Client: The target is a leucine-responsive regulatory protein from the PVC group of bacteria, possibly just one domain of it.

Target sequence: MDELLRLLQENALETPENLAQMLDTNEEDVRQRIADYEQRGIIRGYQAVIDEDRLDVDVVTAVIEVKITPQREHGFNEIAERISRFPEVQSLFLMSGAFDLLLFVTGRTLHEVALFVSDKLATIEGINSTATHFMLKTYKQNGVLMHSEDEYERLQVSP

Starting binder, 88 residues: RKKKKRKFRKAIEKLESSDASEEDAKDFLKEVKKLKGLDKETKKEARNAIYLAYSNAEQRFNKGKDGEKFSEFVDVLVEIQDYLKENQ

The predicted pose of the binder on its target:
């Protein structure tokens, strides 16, 4: 993988000046290469990794396993594209193994997540069953730890 | 630490059971309402219990194909969450 992409994965806010220095090139070259990656769709976007437990907001995250009954007219891709259009869906993966799709869904309340499952997800033709698991705590996300060792010691006191 | 907290923890154990009933959820709501001042840790325990209850109930009802009973159970869990949010 291109070293510029690896550096951006580690810190997307790294300045073009610092990136140029690290890559032994100039800032214009860095900017052009980033713009090229964005135009080609290799870089799809940028996001902050946020520890929502530290915010005083209501967030419910559900991880949903979906089993699909094969359909003559509706393949996995068609069902997956339909599901991907729901704004509640944060991630959607085709899986190997015992279930077919894995969704990460967010809402402000249990009710919002339950309604998504009952009204939007389970009503899709070809979906056989769902298994909903709620995230209780995030320890690491996208390679980013949510706590230091000092915070880990405090977690042992407050399970 | 009192008798009320002991009854609350027993209600949690019932609600976390893989076969928790709608009545167990209603009893849980009743015990939560008896507690004065819900601290952050107690709310987190209650939240985790209703989440587990949802997941367990979904699997039971998927196997039994009893979607109306699942919806009624979820309504009680929603009522519990609403109470927890309004009594911060």
């Amino acid at each position: 993988m291109d070293e510029l992409l690896r550096l951006l994965q580690e810190n997307a806010l790294e300045t073009p000046e610092n990136l140029a220095q690290m890559l032994d090139t100039n800032e214009e070259d860095v900017r052009q290469r980033i713009a090229d990656y964005e135009q080609r769709g290799i870089i799809r976007g940028y996001q902050a990794v946020i520890d929502e437990d530290r915010l005083d907001v209501d967030v419910v995250t559900a991880v949903i396993e979906v089993k699909i009954t094969p359909q003559r007219e509706h393949g996995f891709n068609e069902i997956a594209e339909r599901i991907s259009r729901f704004p509640e869906v944060q991630s959607l993966f085709l899986m190997s193994g015992a279930f077919d799709l894995l969704l990460f869904v967010t809402g402000r309340t249990l009710h919002e997540v339950a309604l998504f499952v009952s009204d939007k997800l389970a009503t899709i033709e070809g979906i056989n069953s769902t298994a909903t698991h709620f995230m209780l705590k995030t320890y690491k996300q996208n390679g980013v730890l949510m706590h230091s060792e000092d915070e880990y010691e405090r977690l042992q006191v407050s399970p | 630490r009192k008798k009320k907290k002991r009854k609350f923890r027993k209600a949690i154990e019932k609600l976390e059971s893989s076969d928790a009933s709608e009545e167990d959820a209603k009893d849980f709501l009743k015990e939560v309402k008896k507690l004065k001042g819900l601290d952050k840790e107690t709310k987190k325990e209650a939240r985790n219990a209703i989440y587990l209850a949802y997941s367990n109930a979904e699997q039971r009802f998927n196997k039994g194909k009893d979607g109306e009973k699942f919806s009624e159970f979820v309504d009680v869990l929603v009522e519990i969450q609403d109470y927890l949010k309004e009594n911060q």

Where is the site?

Consultant: It spans the target's helical residues Leu110, His111, Ala114 and Val117, strand residues Val60 and Ser129 through Phe134, and loop residues Asp58, Arg108, Thr109 and Leu136. The binder faces it with helices 3 and 4. Every structure and binding change here is computed, and none is confirmed by measurement.

Client: In the binder's helix 3, Tyr51 rests on the target's Val60, Phe134 and Leu136, and Ser55 hydrogen-bonds to the Thr132 backbone. Gln81, in helix 4, touches Thr109 and bonds to the Leu110 backbone. If I introduce Tyr51 to Thr, Ser55 to Lys and Gln81 to Arg, does binding go down?

Consultant: Yes, predicted binding drops sharply, with no reliable placement on the target. Threonine probably covers too little of that hydrophobic patch, though either added positive charge could also contribute. The starting binder remains the working design.

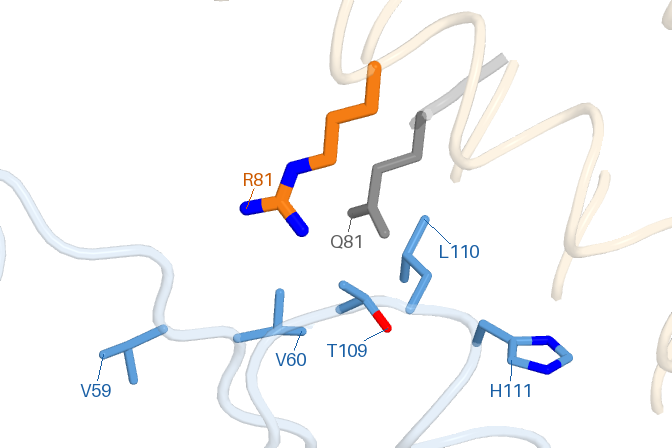
Gln81 to Arg near the target's Thr109, Leu110 and His111, with old side chains gray, new ones orange and target residues blue. These views use one predicted model apiece and draw its polar contacts as dashes; the text counts only contacts that most of the models share.

Client: The binder's Asn48 lies against the target's Leu136, while Leu77 grazes Leu110. Do Asn48 to Tyr and Leu77 to Tyr hurt binding?

Consultant: Yes, they are predicted to hurt badly, leaving no convincing complex. Two bulky rings may be hard to accommodate, but the contacts don't identify a culprit. Neither is kept.

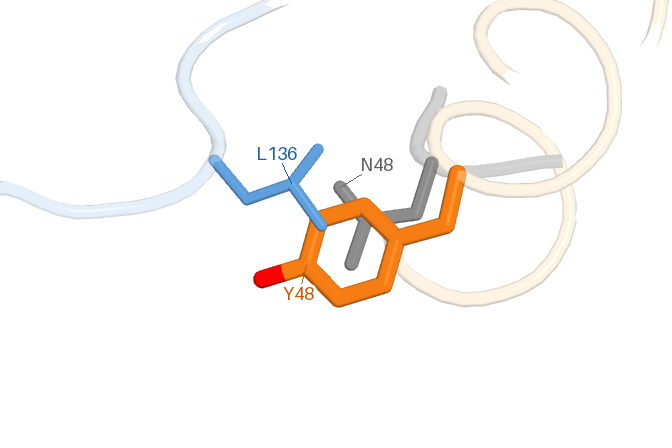
Asn48 to Tyr beside the target's Leu136.

Client: Binder Ile50 brushes the target's Leu110, Tyr51 covers the hydrophobic patch, and Gln59 has no lasting contact. Do Ile50 to Val, Tyr51 to Asp and Gln59 to Glu make the association less stable?

Consultant: Yes, far less stable in the prediction, with no dependable docking, so we drop this candidate. Aspartate would put a charge against nonpolar side chains, a plausible cost, although it isn't tested alone.

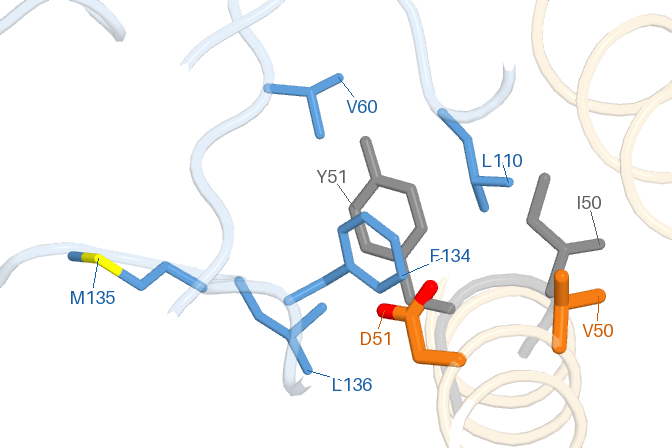
Tyr51 to Asp and Ile50 to Val near the target's Val60, Leu110, Phe134 and Leu136.

Client: Next are Lys44 to Arg, Tyr51 to Pro and Tyr54 to Trp. Lys44 holds no steady contact, while Tyr51's neighbour Tyr54 sits against the target's Leu110, Ala114, Thr132 and Phe134. Does the modelled complex tighten or loosen?

Consultant: It loosens greatly, and the binder's position becomes uncertain. Proline removes a ring and may distort helix 3, while tryptophan could crowd its pocket. The working design stands.

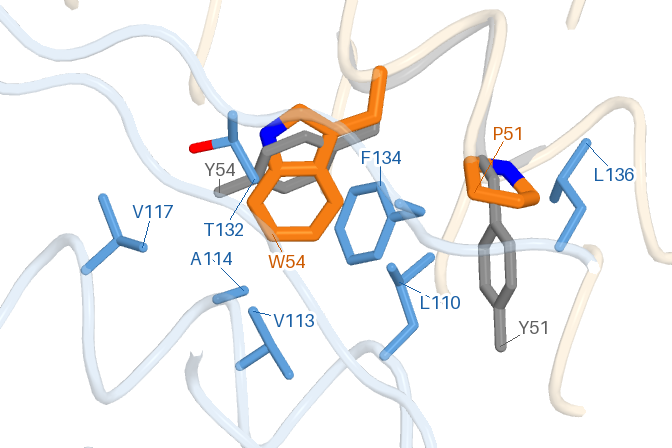
Tyr54 to Trp and Tyr51 to Pro near the target's Leu110, Ala114, Thr132 and Phe134.

Client: Besides Tyr54 in that pocket, binder Asn62 bonds to the target's Thr130 backbone, and Lys85 forms a salt bridge with the target's Asp58. After Tyr54 to Asp, Asn62 to Tyr and Lys85 to Tyr, is binding more or less avid?

Consultant: Much less avid, the model suggests, with no credible arrangement. Losing both aromatic packing and a charge pair could explain it. We discard all three.

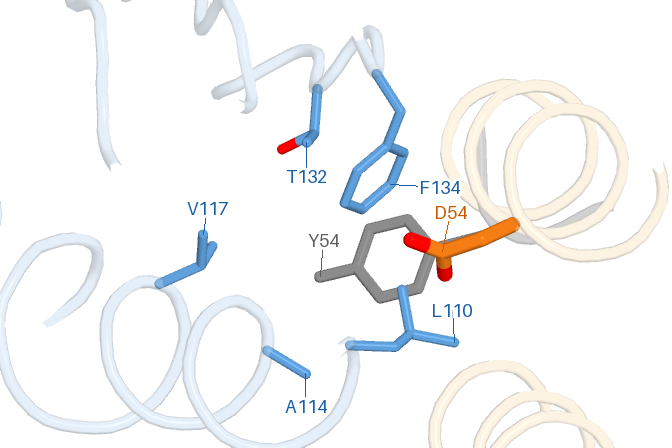
Tyr54 to Asp among the target's Leu110, Ala114, Thr132 and Phe134.

Client: Binder Arg47 hydrogen-bonds to the backbone of the target's Leu136, which Asn48 also touches. If I introduce Arg47 to Gln and Asn48 to Glu, does binding go down?

Consultant: No, predicted binding goes up, and this becomes the working design. Gln47 has no persistent contact, so that hydrogen bond appears dispensable, while Glu48 still lies against Leu136. Glutamate generally suits a helix better than asparagine, but the contacts don't explain the gain or separate the two mutations.

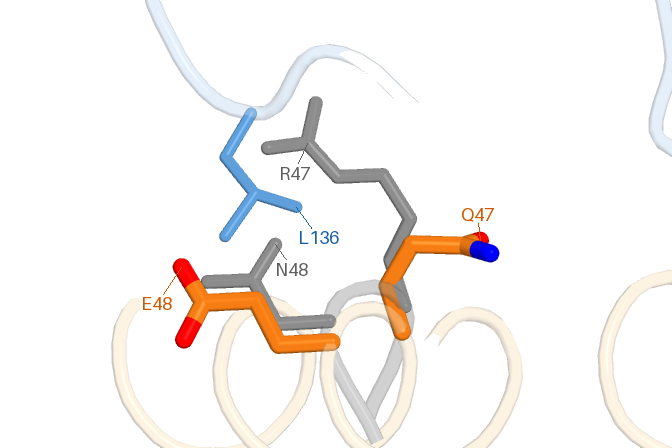
Asn48 to Glu and Arg47 to Gln beside the target's Leu136.

Client: Binder Tyr51 now touches the target's Leu110 as well as Val60, Phe134 and Leu136, and Asn62 rests against Ser129. Do Tyr51 to Phe and Asn62 to Asp hurt binding?

Consultant: No, computed binding is essentially unchanged. Phe51 keeps all four partners, suggesting that the ring matters more than the hydroxyl. Asp62 loses steady contact without evident cost. With no clear gain, neither is adopted.

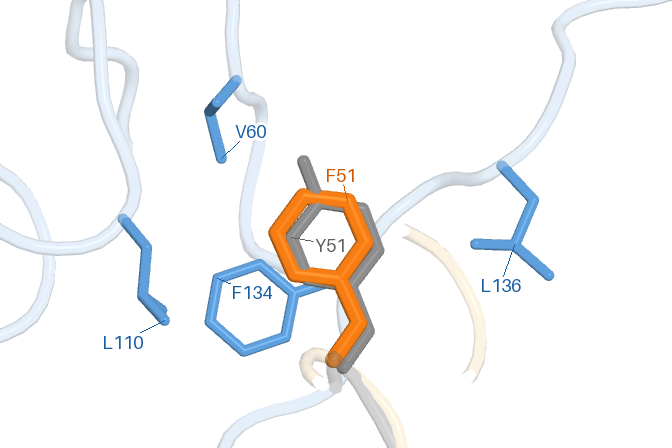
Tyr51 to Phe against the target's Val60, Leu110, Phe134 and Leu136.

Client: The binder's Glu58 hydrogen-bonds to the target's Thr130 and Thr132, including the latter's backbone, and touches Ala131. Lys85 holds the target's Asp58 and the Arg108 backbone, and Tyr54 occupies its pocket. Do Tyr54 to Arg, Glu58 to Asp and Lys85 to Gln destabilize the association?

Consultant: Yes, the predicted association is much less stable, with no trustworthy fit. Arginine brings charge into a largely nonpolar pocket, aspartate may fall short of the threonines, and glutamine cannot form a salt bridge. Any could be responsible, and none is kept.

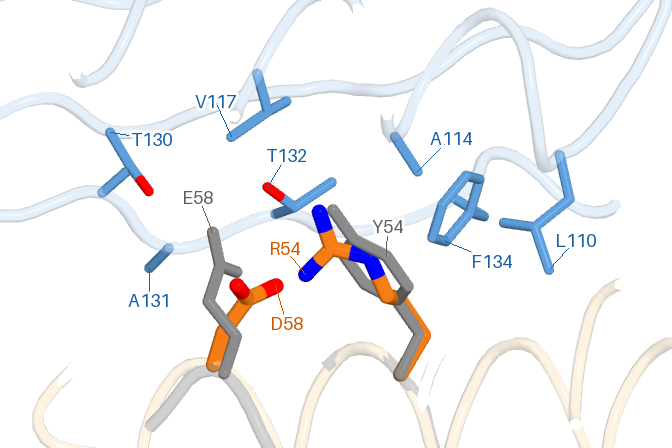
Tyr54 to Arg and Glu58 to Asp, overlaid on the working design's pose, near the target's Leu110, Thr130, Thr132 and Phe134.

Client: From those same pocket, strand and salt-bridge contacts, do Tyr54 to Leu, Glu58 to Lys and Lys85 to Glu tighten or loosen the modelled complex?

Consultant: They loosen it severely, and no binding mode is convincing. Lysine cannot accept the hydrogen bonds glutamate did, and Glu85 would likely repel the target's Asp58. That obscures whether leucine alone could serve at 54. We set this candidate aside.

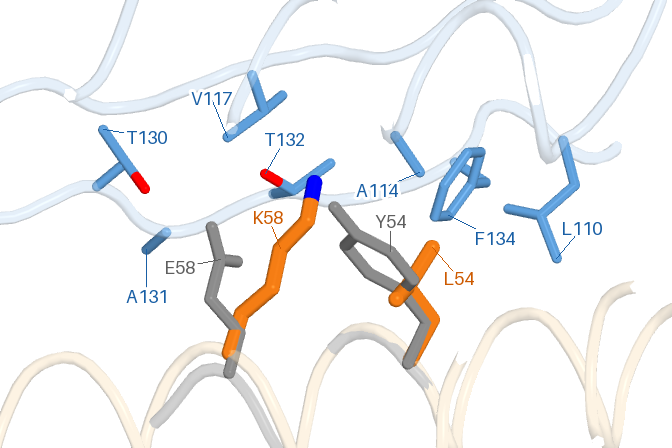
Glu58 to Lys and Tyr54 to Leu, overlaid on the working design's pose, near the target's Leu110, Thr130, Thr132 and Phe134.

Client: Binder Glu48 touches the target's Leu136, Glu58 bonds to the threonines, and Gln81 bonds to the Leu110 backbone. After Glu48 to Val, Glu58 to Tyr and Gln81 to Met, is binding more or less avid?

Consultant: Far less avid, by prediction, with the placement unresolved. The likely lesson is that greasier side chains cannot replace well-aimed hydrogen bonds here, though the blame can't be divided. Nothing carries forward.

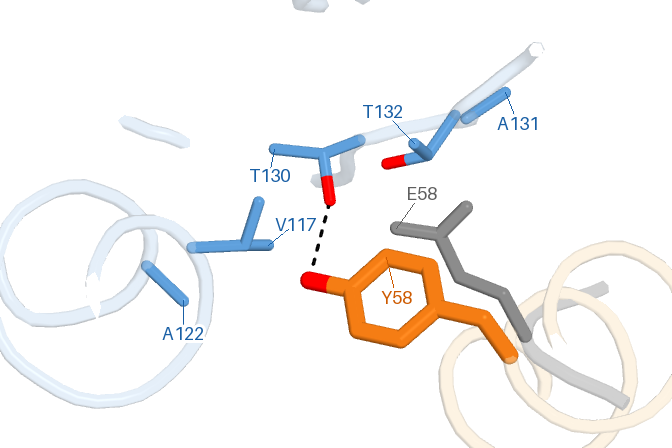
Glu58 to Tyr near the target's Thr130, Ala131 and Thr132.

Client: Take just those two glutamates, on the target's Leu136 and threonines. If I introduce Glu48 to Pro and Glu58 to Ile, does binding go down?

Consultant: Yes, computed binding falls steeply, again without a reliable complex. Isoleucine's side chain offers no hydrogen bonds, and proline may disturb the helix. We retain both glutamates.

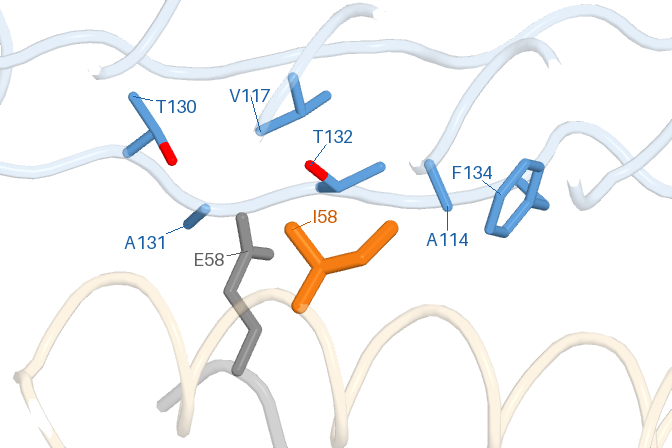
Glu58 to Ile beside the target's Thr130, Ala131 and Thr132.

Client: Binder Ser18 sits in a loop without steady target contact, Val78 in helix 4 touches the target's His111, and Gln81 bonds to the Leu110 backbone. Do Ser18 to Pro, Val78 to Phe and Gln81 to Glu hurt binding?

Consultant: No, they help in the prediction, giving a new working design. Phe78 reaches Ala114 as well as His111. Glu81 touches Thr109 and bonds to the backbones of both Leu110 and His111, while Pro18 still makes no steady contact. Elsewhere, binder Ile50 settles against Leu110, and Gln59 meets Ala131 and the Thr130 backbone.

A carboxylate suits the exposed backbone NH groups at the start of a helix, and the larger ring probably adds packing. No mutation can be credited individually.

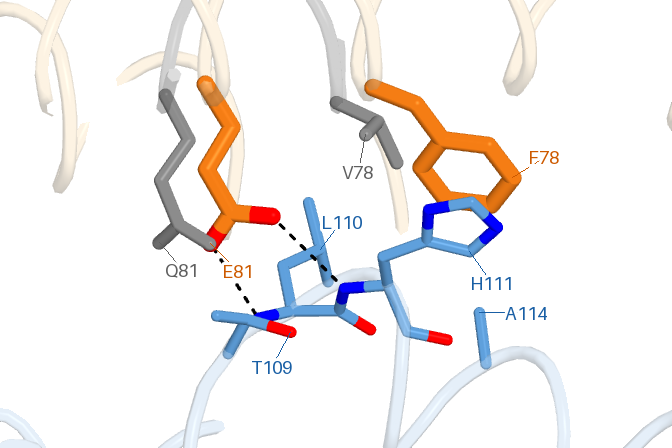
Gln81 to Glu and Val78 to Phe against the target's Thr109, Leu110, His111 and Ala114.

Client: Binder Tyr51 still covers its four hydrophobic partners, and Leu77 skims the target's Leu110. Do Tyr51 to Gly and Leu77 to Ile make the association less stable?

Consultant: Yes, the modelled association is less stable. Gly51 only grazes Leu110 and Phe134, and Ile77 remains marginal. Phe78 picks up Leu110, but apparently cannot make up for the missing ring. We keep the working design.

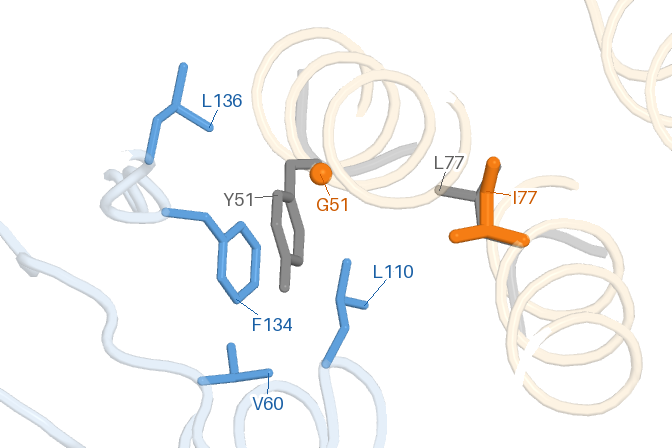
Tyr51 to Gly and Leu77 to Ile near the target's Val60, Leu110, Phe134 and Leu136.

Client: Binder Lys34, in helix 2, and Lys36, in a loop, make no regular target contact. Do Lys34 to Asn and Lys36 to Asp tighten or loosen the complex?

Consultant: Neither; the modelled complex holds about as well as before. Both replacements stay clear of the target, which probably explains why the charge shift matters little. They aren't adopted.

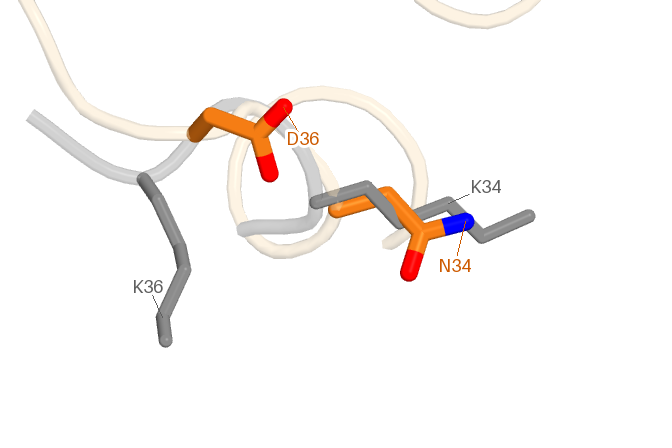
Lys34 to Asn and Lys36 to Asp, with no target residue near enough to draw.

Client: Binder Tyr54 contacts the target's Leu110, Ala114, Thr132 and Phe134, and Ser55 bonds to the Thr132 backbone. After Tyr54 to Gln and Ser55 to Thr, is binding more or less avid?

Consultant: Much less avid, the prediction says. Thr55 preserves the backbone bond, but Gln54 loses Ala114 and Thr132, and binder Gln59 slips off Ala131. An underfilled pocket seems the likeliest cause, although threonine may contribute. Both are dropped.

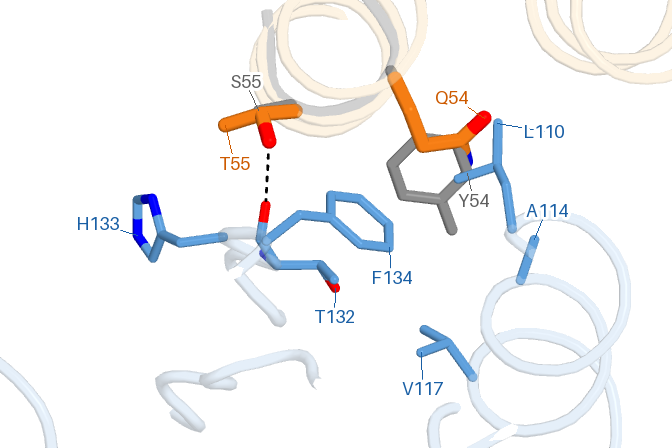
Tyr54 to Gln and Ser55 to Thr near the target's Leu110, Ala114, Thr132 and Phe134.

Client: Which design comes out best overall?

Consultant: The one carrying Ser18 to Pro, Arg47 to Gln, Asn48 to Glu, Val78 to Phe and Gln81 to Glu. It is predicted to bind far better than the start, with a confidently modelled interface.

Its sequence: RKKKKRKFRKAIEKLESPDASEEDAKDFLKEVKKLKGLDKETKKEAQEAIYLAYSNAEQRFNKGKDGEKFSEFVDVLFEIEDYLKENQ

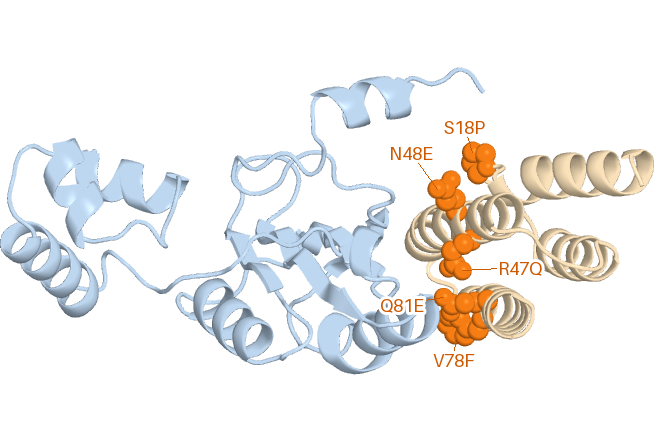
The whole final complex, with the target pale blue, the binder pale orange and side chains differing from the start as orange spheres.

Client: So what does this target want from a binder?

Consultant: The predictions favor an aromatic core: Tyr or Phe at binder position 51, over the target's Val60, Leu110, Phe134 and Leu136, and Tyr54 between the target's helix and strand. Along that strand, they favor hydrogen bonds from Glu58 and a small hydroxyl side chain at 55, supported by Gln59. On helix 4, they favor Phe78 against His111 and Ala114, Glu81 at the start of the target's helix, and Lys85 opposite the target's Asp58. Glu48 fits beside Leu136, while 34, 36 and 62 look more tolerant.

They argue against losing the ring at 51, replacing Tyr54 or Glu58, removing the positive charge at 85, or putting proline within helix 3. Since the mutations all come in groups, those preferences remain inferences.